# Fitting an antibody to a Curtobacterium DUF779 protein

The surface this antibody covers on the DUF779 domain-containing protein from Curtobacterium is a patch of strands bordered by loops and a bit of helix. It mixes hydrophobic side chains with acidic ones and exposed backbone.

The target sequence: MKSIEALRMPRPGERAIVDALADVAQGESTNALRQQAATMLVAANCGCGCGSFNVSLTEPVPAAAAEEVPTLVSSEPAIEVLPVFSPSGRLASVEVTYFLDEARGVPAPGSLMLGPSG

The starting antibody Fv: VH: EVQLVESGGGLVQPGGSLRLSCAASGFTFSSYNMNWVRQAPGKGLEWVSYISSSGSTIYYADSVKGRFTISRDNAKNSLYLQMNSLRAEDTAVYYCARSPHIPPDKNTLTSLVYWGQGTLVTVSS VL: DIVMTQSPLSLPVTPGEPASISCRSSQSPVNYYDYRSYDWYLQKPGQSPQLLIYLVSNRLSGVPDRFSGSGSGTDFTLKISRVEAEDVGVYYCMQFIDLTTFGQGTRLEIK

Backbone model:
């Protein structure tokens, strides 16, 4: 008997983090990522409590480019939010890293600021 | 409070072996990737080895590959470095260092946030 | 292997004056987000190394705001706006794109 990972609607915090990434995106990726956020389902999370999640995009959506989407960071708690895109420009996951503290799930977007640009 | 305490250093002859330990406390050890970093007397830092939280991913610096083995025992909150075929250039203070908390399916080397106080290994005739 | 080259290797500074340390990576990152995979560490005399700046420019909690990190491409800089006696030690840059390597270190001293 195999368990099958179920798709679910994003929680408000998960949706809000992708919206925050779209808000800091440049070029065509701003609108692309907003459209991806509006249709995304959550495929899995790591179970580690960090708030990272996998994204499933089942509908046609415009592509985003990684070089147009910066990371988001916080200093207290020390966090990075990293978008991961497929080669076709579709959001595949959002990765949340806690540097000092034990993981506390998806951070609130208001606590985040623009990460370094390439 | 996060603590890392290294032990097992000492004087050994070339070709000999030592096993270093790093005792961890104040955090959920099994959730963090771990590293060894060394520093020869009067010299800079040299990364030595990495092990993922589950132990499934391991990296070594070329200078130690084939001679050193990193391992961990999550039930004992302990990190280990088995050092074989020791050479004079392995003389150093050895530090264990903890990574950030990152997703377990990431193959990531990353920042070294907490460091132990180090244990001295001297390889001398 | 990625080589991290620091300049200067020795940095005598008068208290209250600024200091600047450069670090250059031998290669550009292949994967886009690896542009941020650089840290700065300080080892004070007789102490273990400590993380100061993570991901190019982020100060770790408790690090004074006189420290700032910046950089792009292969060139990275740590600045101290006004050096204090407690800033003495050896500063290392580090990359974690392909394995992990440190720069040679920059020894900051009060003159």
């Amino acid at each position: 008997m195999k368990s099958i990972e179920a798709l679910r609607m994003p929680r408000p915090g998960e949706r809000a983090i992708v919206d925050a990434l779209a808000d800091v995106a440049q070029g065509e990726s701003t609108n692309a990522l907003r459209q991806q956020a509006a249709t995304m389902l959550v495929a899995a999370n790591c179970g580690c409590g960090c708030g990272s999640f996998n994204v499933s995009l089942t509908e046609p959506v415009p592509a985003a480019a990684a070089e147009e989407v910066p990371t988001l960071v916080s200093s207290e708690p020390a966090i990075e939010v990293l978008p991961v895109f497929s080669p076709s420009g579709r959001l595949a996951s959002v990765e949340v890293t806690y540097f000092l503290d034990e993981a506390r799930g998806v951070p609130a977007p208001g606590s985040l600021m623009l990460g370094p640009s390439g | 409070e996060v603590q890392l305490v290294e032990s097992g250093g000492g004087l050994v002859q070339p070709g000999g072996s030592l096993r270093l330990s790093c005792a961890a406390s104040g955090f959920t050890f099994s959730s963090y990737n771990m590293n060894w970093v060394r520093q020869a007397p009067g010299k800079g830092l040299e990364w030595v080895s990495y092990i993922s939280s589950s132990g499934s991913t391991i990296y070594y610096a070329d200078s130690v590959k084939g001679r050193f083995t990193i391992s961990r025992d999550n039930a004992k909150n302990s990190l280990y470095l088995q050092m074989n075929s020791l050479r004079a250039e392995d003389t150093a203070v050895y530090y264990c260092a903890r990574s950030p908390h990152i997703p377990p399916d990431k193959n990531t080397l990353t920042s070294l946030v907490y460091w132990g106080q180090g244990t001295l290994v001297t390889v001398s005739s | 292997d990625i080589v991290m080259t620091q300049s200067p290797l020795s940095l005598p500074v008068t208290p209250g004056e600024p200091a600047s340390i450069s670090c250059r990576s031998s290669q550009s990152p292949v994967n886009y987000y690896d542009y941020r995979s650089y840290d700065w560490y300080l080892q004070k005399p007789g102490q273990s190394p400590q993380l100061l700046i993570y991901l190019v420019s982020n100060r770790l909690s408790g690090v004074p705001d006189r420290f700032s990190g910046s950089g792009s491409g292969t060139d990275f800089t740590l600045k101290i706006s006004r050096v204090e006696a407690e800033d003495v030690g050896v500063y290392y840059c580090m990359q974690f794109i392909d394995l992990t390597t440190f720069g040679q270190g920059t020894r900051l001293e009060i003159k």

All structures and outcomes here come from calculations on the interface, with nothing measured in the lab. Antibody residues are marked HC (heavy chain) or LC (light chain) and numbered sequentially along each chain, while unmarked residues belong to the target. Each trial alters the template, meaning the best design so far, and is compared with it.

At the start, the CDR-H3 loop lies along the target from Glu95 to Leu100 and reaches Cys46 and Cys48. CDR-L1 covers Ala66, Glu80 and Leu82, and CDR-L2 joins the heavy chain around Phe99.

## 1. What comes of changing HC serine 111 to isoleucine and LC leucine 55 to alanine?

Computed binding goes down sharply, and the template stays. HC Ile111 in CDR-H3 touches Phe99 as the serine does, but LC Ala55 in CDR-L2 gives up the leucine's packing against Glu80 and Phe99. The antibody shifts, and HC His101 loses its backbone hydrogen bond with Tyr98. A gap on one side of Phe99, crowding on another, or both could be responsible.

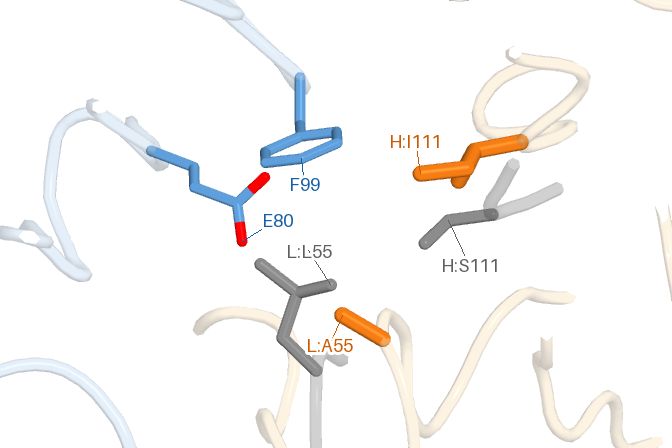
LC leucine 55 to alanine and HC serine 111 to isoleucine, with old side chains in gray, new ones in orange and target Glu80 and Phe99 in blue. Here and below, any dashes link polar atoms that lie close in one sampled model; the description keeps to bonds found in a majority of the models.

## 2. What about LC tyrosine 33 to tryptophan with LC asparagine 58 to glycine?

The calculation disfavors the pair. LC Tyr33 in CDR-L1 nestles among Ala66, Thr71, Leu82 and Pro83 and hydrogen bonds to the backbone of Ala66 and Val69. Tryptophan keeps only Leu82, suggesting that the larger ring fits poorly. The glycine in CDR-L2 removes just a glancing contact with Val73 and Pro116, though it may also loosen the loop.

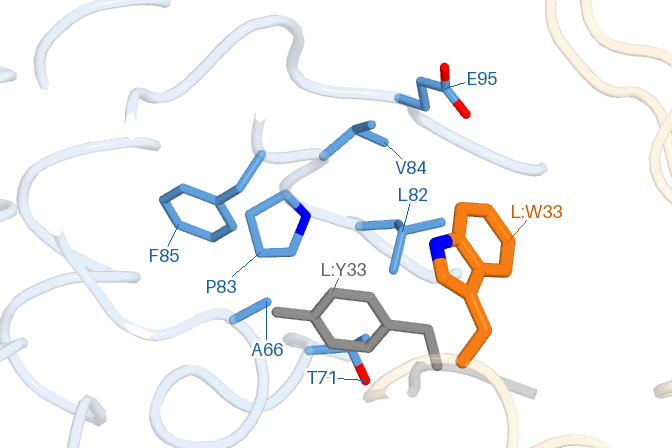
LC tyrosine 33 to tryptophan, with target Ala66, Thr71, Leu82 and Pro83.

## 3. How do HC proline 103 to asparagine and LC asparagine 58 to leucine fare?

They are predicted to stabilize the complex, and this design becomes the template. Both original residues only graze the target. Now HC Asn103 in CDR-H3 rests against Ser52 and hydrogen bonds to Glu95, while LC Leu58 meets Val73.

An amide suits a carboxylate and leucine suits a hydrophobic neighbor, so either change could supply the gain. It comes even though LC Tyr33 loses Thr71 and its bonds to Ala66 and Val69.

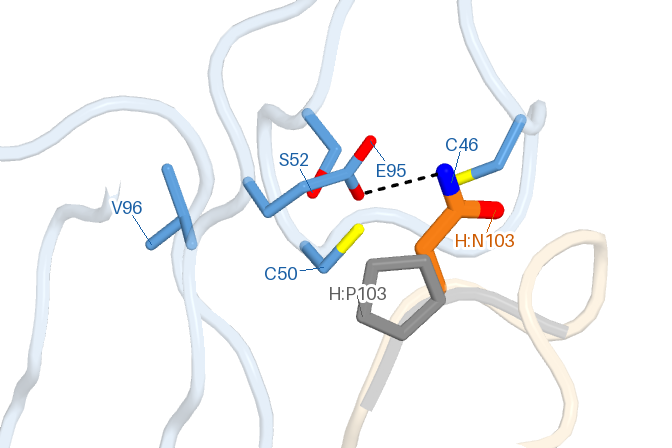
HC proline 103 to asparagine, with target Ser52, Glu95 and Val96.

## 4. What follows from HC tyrosine 32 to phenylalanine and HC arginine 98 to tyrosine?

The combination is predicted to be harmful. HC Tyr32 in CDR-H1 hydrogen bonds to Glu102, whereas phenylalanine, lacking the hydroxyl, leans on Leu100 and Asp101. At the base of CDR-H3, HC Arg98 bonds to the Leu100 backbone, and its replacement hardly engages the target. The new packing seems a poor trade for these polar links.

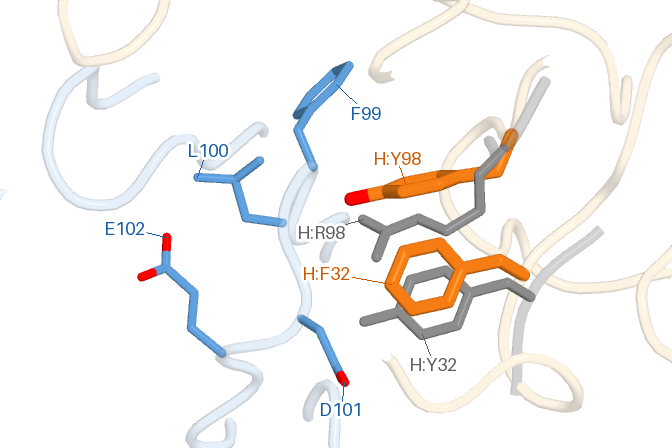
HC tyrosine 32 to phenylalanine and HC arginine 98 to tyrosine, with target Phe99 through Glu102.

## 5. What do LC tyrosine 35 to phenylalanine and LC leucine 55 to isoleucine do?

They are predicted to be harmless but bring no gain, so neither is kept. LC Phe35 in CDR-L1 still covers Pro116, Ser117 and Gly118 without the tyrosine's bond to the Pro116 backbone, which therefore looks dispensable. LC Ile55 retains Glu80 and exchanges Phe99 for Pro116. Next door, LC Tyr54 gains a bond to the Ser74 backbone that may offset the losses.

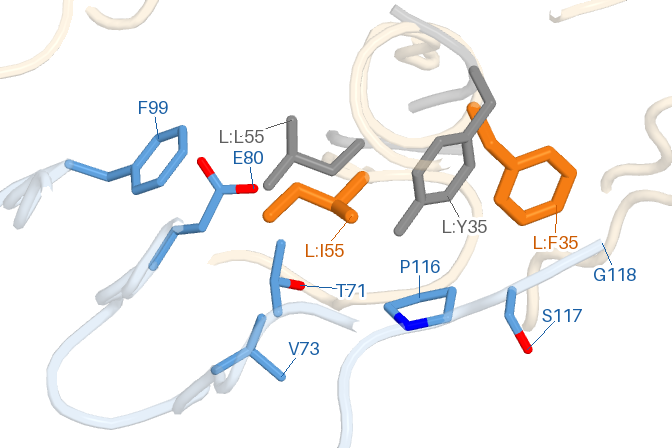
LC tyrosine 35 to phenylalanine and LC leucine 55 to isoleucine, with target Glu80, Phe99 and Pro116 through Gly118.

## 6. What happens with HC serine 111 to leucine and LC tyrosine 32 to leucine?

Computed binding goes down. LC Leu32 in CDR-L1 stays against Ala66 and Glu67 but cannot make the tyrosine's hydrogen bond to the Glu67 backbone. HC Leu111 still touches Phe99, while nearby HC Val113 trades Phe99 for Leu100. Either the lost bond or the added hydrophobic bulk could be the cause.

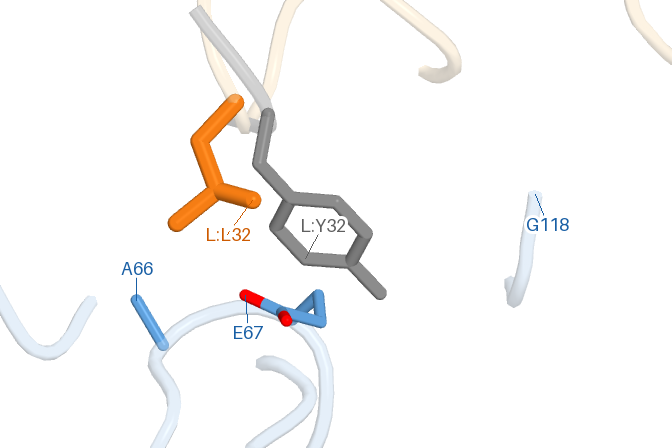
LC tyrosine 32 to leucine, with target Ala66 and Glu67.

## 7. What about HC proline 104 to leucine with LC tyrosine 35 to isoleucine?

Computed binding holds about level, and the template is unchanged. In CDR-H3, HC Leu104 lets go of Cys48, keeps Cys46 and adds Asn45, Ser52, Phe53 and Glu95, bonding to the last through its backbone. However, HC Asn103 leaves Ser52 and Glu95 for Thr97, so gains and losses may cancel. LC Ile35 preserves the packing along Pro116 to Gly118 without a ring or a hydrogen bond.

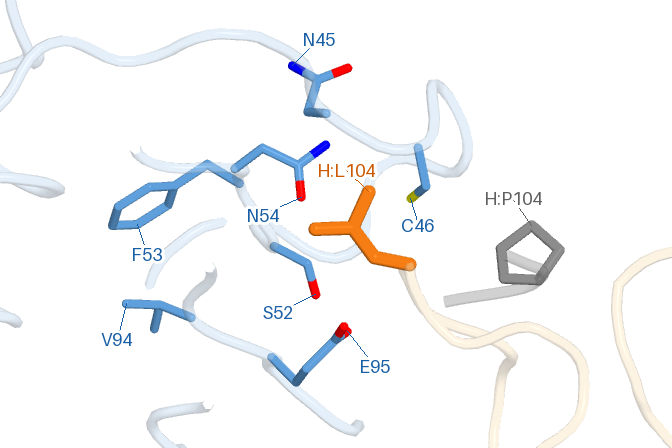
HC proline 104 to leucine, with the old binder laid onto the new pose near target Asn45, Cys46, Ser52, Phe53 and Glu95.

## 8. How do HC tyrosine 32 to phenylalanine and HC arginine 98 to serine fare?

This pair is predicted to destabilize the complex. HC Ser98 has no lasting contact with the target, and HC Phe32 touches Asp101 in place of bonding to Glu102. HC Phe27 and HC Thr28 pick up Asp101, while HC Asn103 loses its bond to Glu95. As in trial 4, the original polar links appear valuable, but the shared phenylalanine prevents separating the two positions.

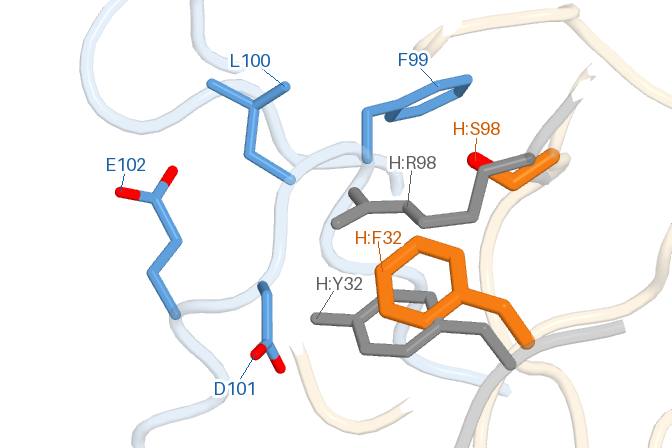
HC tyrosine 32 to phenylalanine and HC arginine 98 to serine, with target Leu100, Asp101 and Glu102.

## 9. What comes of HC asparagine 103 to isoleucine and LC arginine 36 to methionine?

The calculation strongly disfavors them. In the template, HC Asn103 bonds to Glu95, and LC Arg36 in CDR-L1 lies against Leu82 and forms a salt bridge with Glu80. The variant cannot be placed reliably on the target, so its contacts are unknown. Plausibly, the nonpolar replacements leave these glutamates without partners and costly to bury.

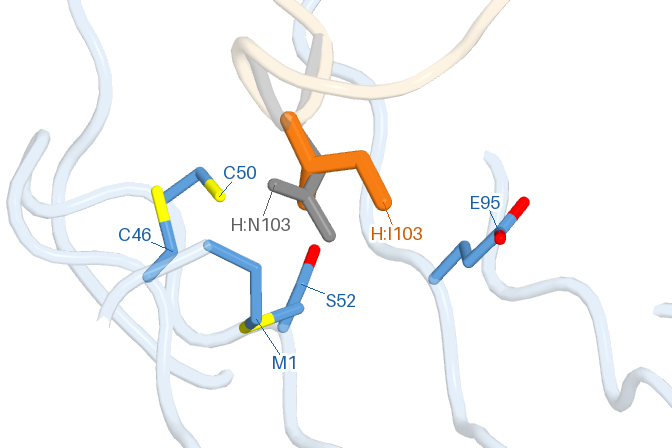
HC asparagine 103 to isoleucine, with target Cys46, Cys50, Ser52 and Glu95.

## 10. What do HC proline 100 to serine and LC tyrosine 33 to arginine do?

Together they are predicted to be harmful. HC Ser100 keeps Phe99 but loses Thr97, and CDR-H3 may be floppier without the proline ring. LC Arg33 touches only Leu82, giving up the tyrosine's packing with Ala66 and Pro83 and its bond, in this template, to the Pro83 backbone. A flexible, charged chain probably suits this largely nonpolar site poorly.

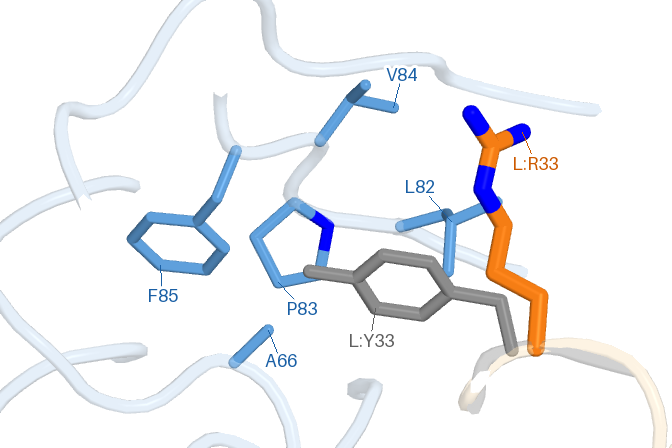
LC tyrosine 33 to arginine, with target Ala66, Leu82 and Pro83.

## 11. What happens with HC serine 111 to aspartate and LC tyrosine 35 to tryptophan?

Computed binding goes up, and both changes enter the template. The direct contacts do not explain why: HC Asp111 touches Phe99 as serine does, and LC Trp35 retains only Gly118. The benefit may be indirect, since HC Thr28 gains a hydrogen bond to Glu102, LC Tyr33 bonds to the Phe85 backbone and LC Leu58 reaches Pro116. Neither change can be credited alone.

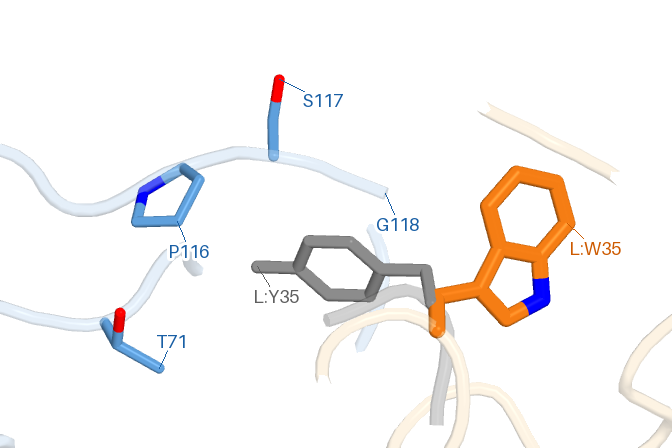
LC tyrosine 35 to tryptophan, with target Pro116, Ser117 and Gly118.

## 12. What follows from HC histidine 101 to tyrosine and LC tyrosine 33 to arginine?

These changes are predicted to destabilize the complex greatly. HC Tyr101 keeps the backbone bond with Tyr98 and adds packing against Cys48, Cys50 and Tyr98. It may displace its CDR-H3 neighbors, because HC Asn103 loses Ser52 and HC Pro104 loses Cys46 and Cys48. Meanwhile LC Arg33 merely brushes Val84, forfeiting the tyrosine's packing and its bond to Phe85.

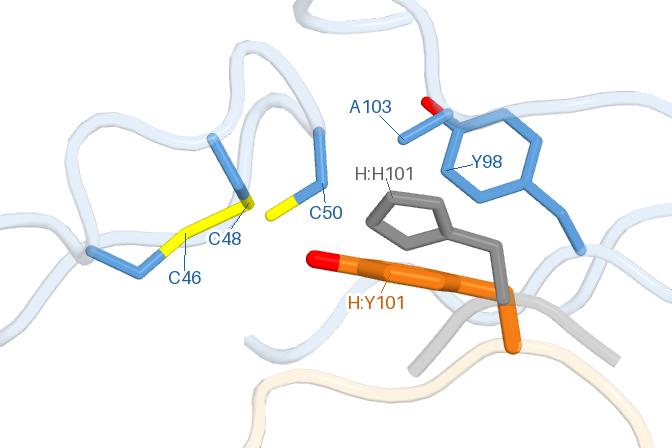
HC histidine 101 to tyrosine, with target Cys48, Cys50, Tyr98 and Ala103.

## 13. What about LC tyrosine 33 to phenylalanine with LC leucine 55 to isoleucine?

The pair is disfavored by the calculation. LC Phe33 holds Leu82 and Val84 but loses Ala66 and the bond to the Phe85 backbone, and LC Ile55 again swaps Phe99 for Pro116. Across the interface, HC Tyr32 and HC Arg98 lose their hydrogen bonds. The isoleucine is tolerated in trial 5, albeit in another setting, so the missing hydroxyl is the likelier cause.

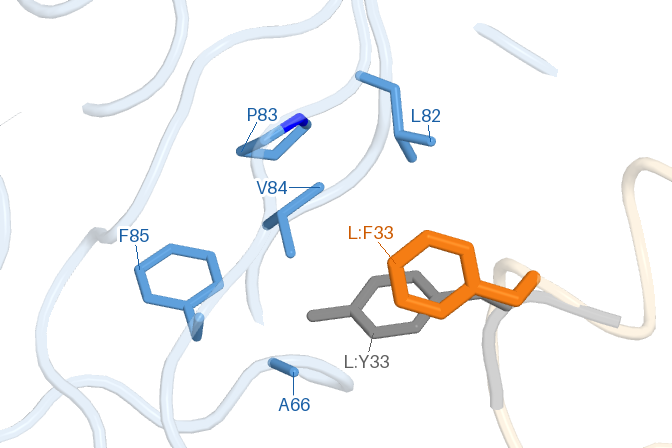
LC tyrosine 33 to phenylalanine, with target Ala66, Leu82, Val84 and Phe85.

## 14. How do HC tyrosine 32 to tryptophan and LC serine 61 to arginine fare?

Computed binding goes down. HC Trp32 lies against Tyr98, Phe99 and Asp101 but makes no bond to Glu102. In CDR-L2, LC Arg61 replaces the serine's hydrogen bond to Glu76 with packing against Glu76 and Leu100 and a salt bridge to Asp101. The larger residues may unsettle the wider fit, as HC Ile102 loses Thr97 and HC Asn103 loses Ser52.

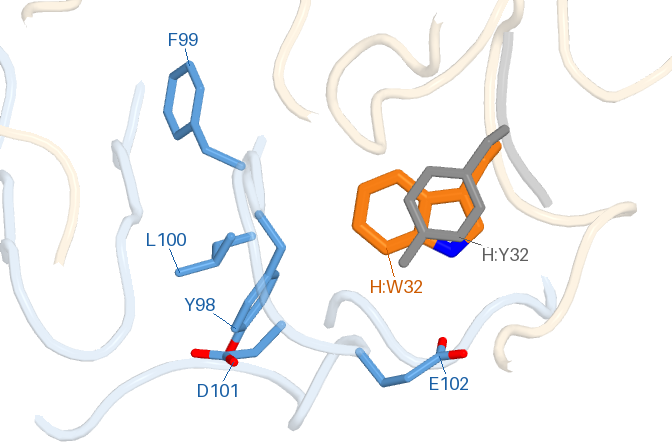
HC tyrosine 32 to tryptophan, with target Tyr98 through Glu102.

## What does this target want from a binder?

The best design comes from trial 11, and the calculation strongly favors it over the start. It carries HC proline 103 to asparagine, HC serine 111 to aspartate, LC tyrosine 35 to tryptophan and LC asparagine 58 to leucine, and its interface is predicted with confidence.

Its sequence: VH: EVQLVESGGGLVQPGGSLRLSCAASGFTFSSYNMNWVRQAPGKGLEWVSYISSSGSTIYYADSVKGRFTISRDNAKNSLYLQMNSLRAEDTAVYYCARSPHINPDKNTLTDLVYWGQGTLVTVSS VL: DIVMTQSPLSLPVTPGEPASISCRSSQSPVNYYDWRSYDWYLQKPGQSPQLLIYLVSLRLSGVPDRFSGSGSGTDFTLKISRVEAEDVGVYYCMQFIDLTTFGQGTRLEIK

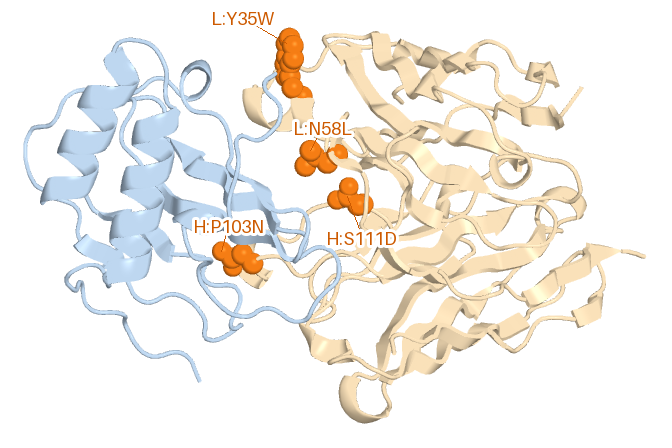
The final complex, with the target in pale blue, the antibody in pale orange and side chains that differ from the start as orange spheres.

The predictions favor close packing around Thr97, Phe99 and Leu100, supplied by HC Pro100, HC Ile102, HC Tyr114, LC Tyr54, LC Leu55 and LC Leu60, with HC His101 pairing with the Tyr98 backbone. Around this center, they favor polar partners for the glutamates: HC Tyr32 for Glu102, HC Asn103 for Glu95, LC Arg36 for Glu80 and LC Ser61 for Glu76. HC Arg98 and LC Tyr33 bond to exposed backbone, and every design that replaces either is disfavored.

There appears to be more freedom at the edge, where LC position 35 accepts several large side chains and leucine at LC position 58 suits Val73 and Pro116.

Because the changes come in pairs, lessons about single positions remain inferences. With that caution, the predictions favor a small polar or acidic residue over a branched hydrophobic one at HC position 111, and aliphatic bulk over alanine at LC position 55. They argue against stripping the glutamates of their partners, and against larger side chains whose new contacts come at their neighbors' expense.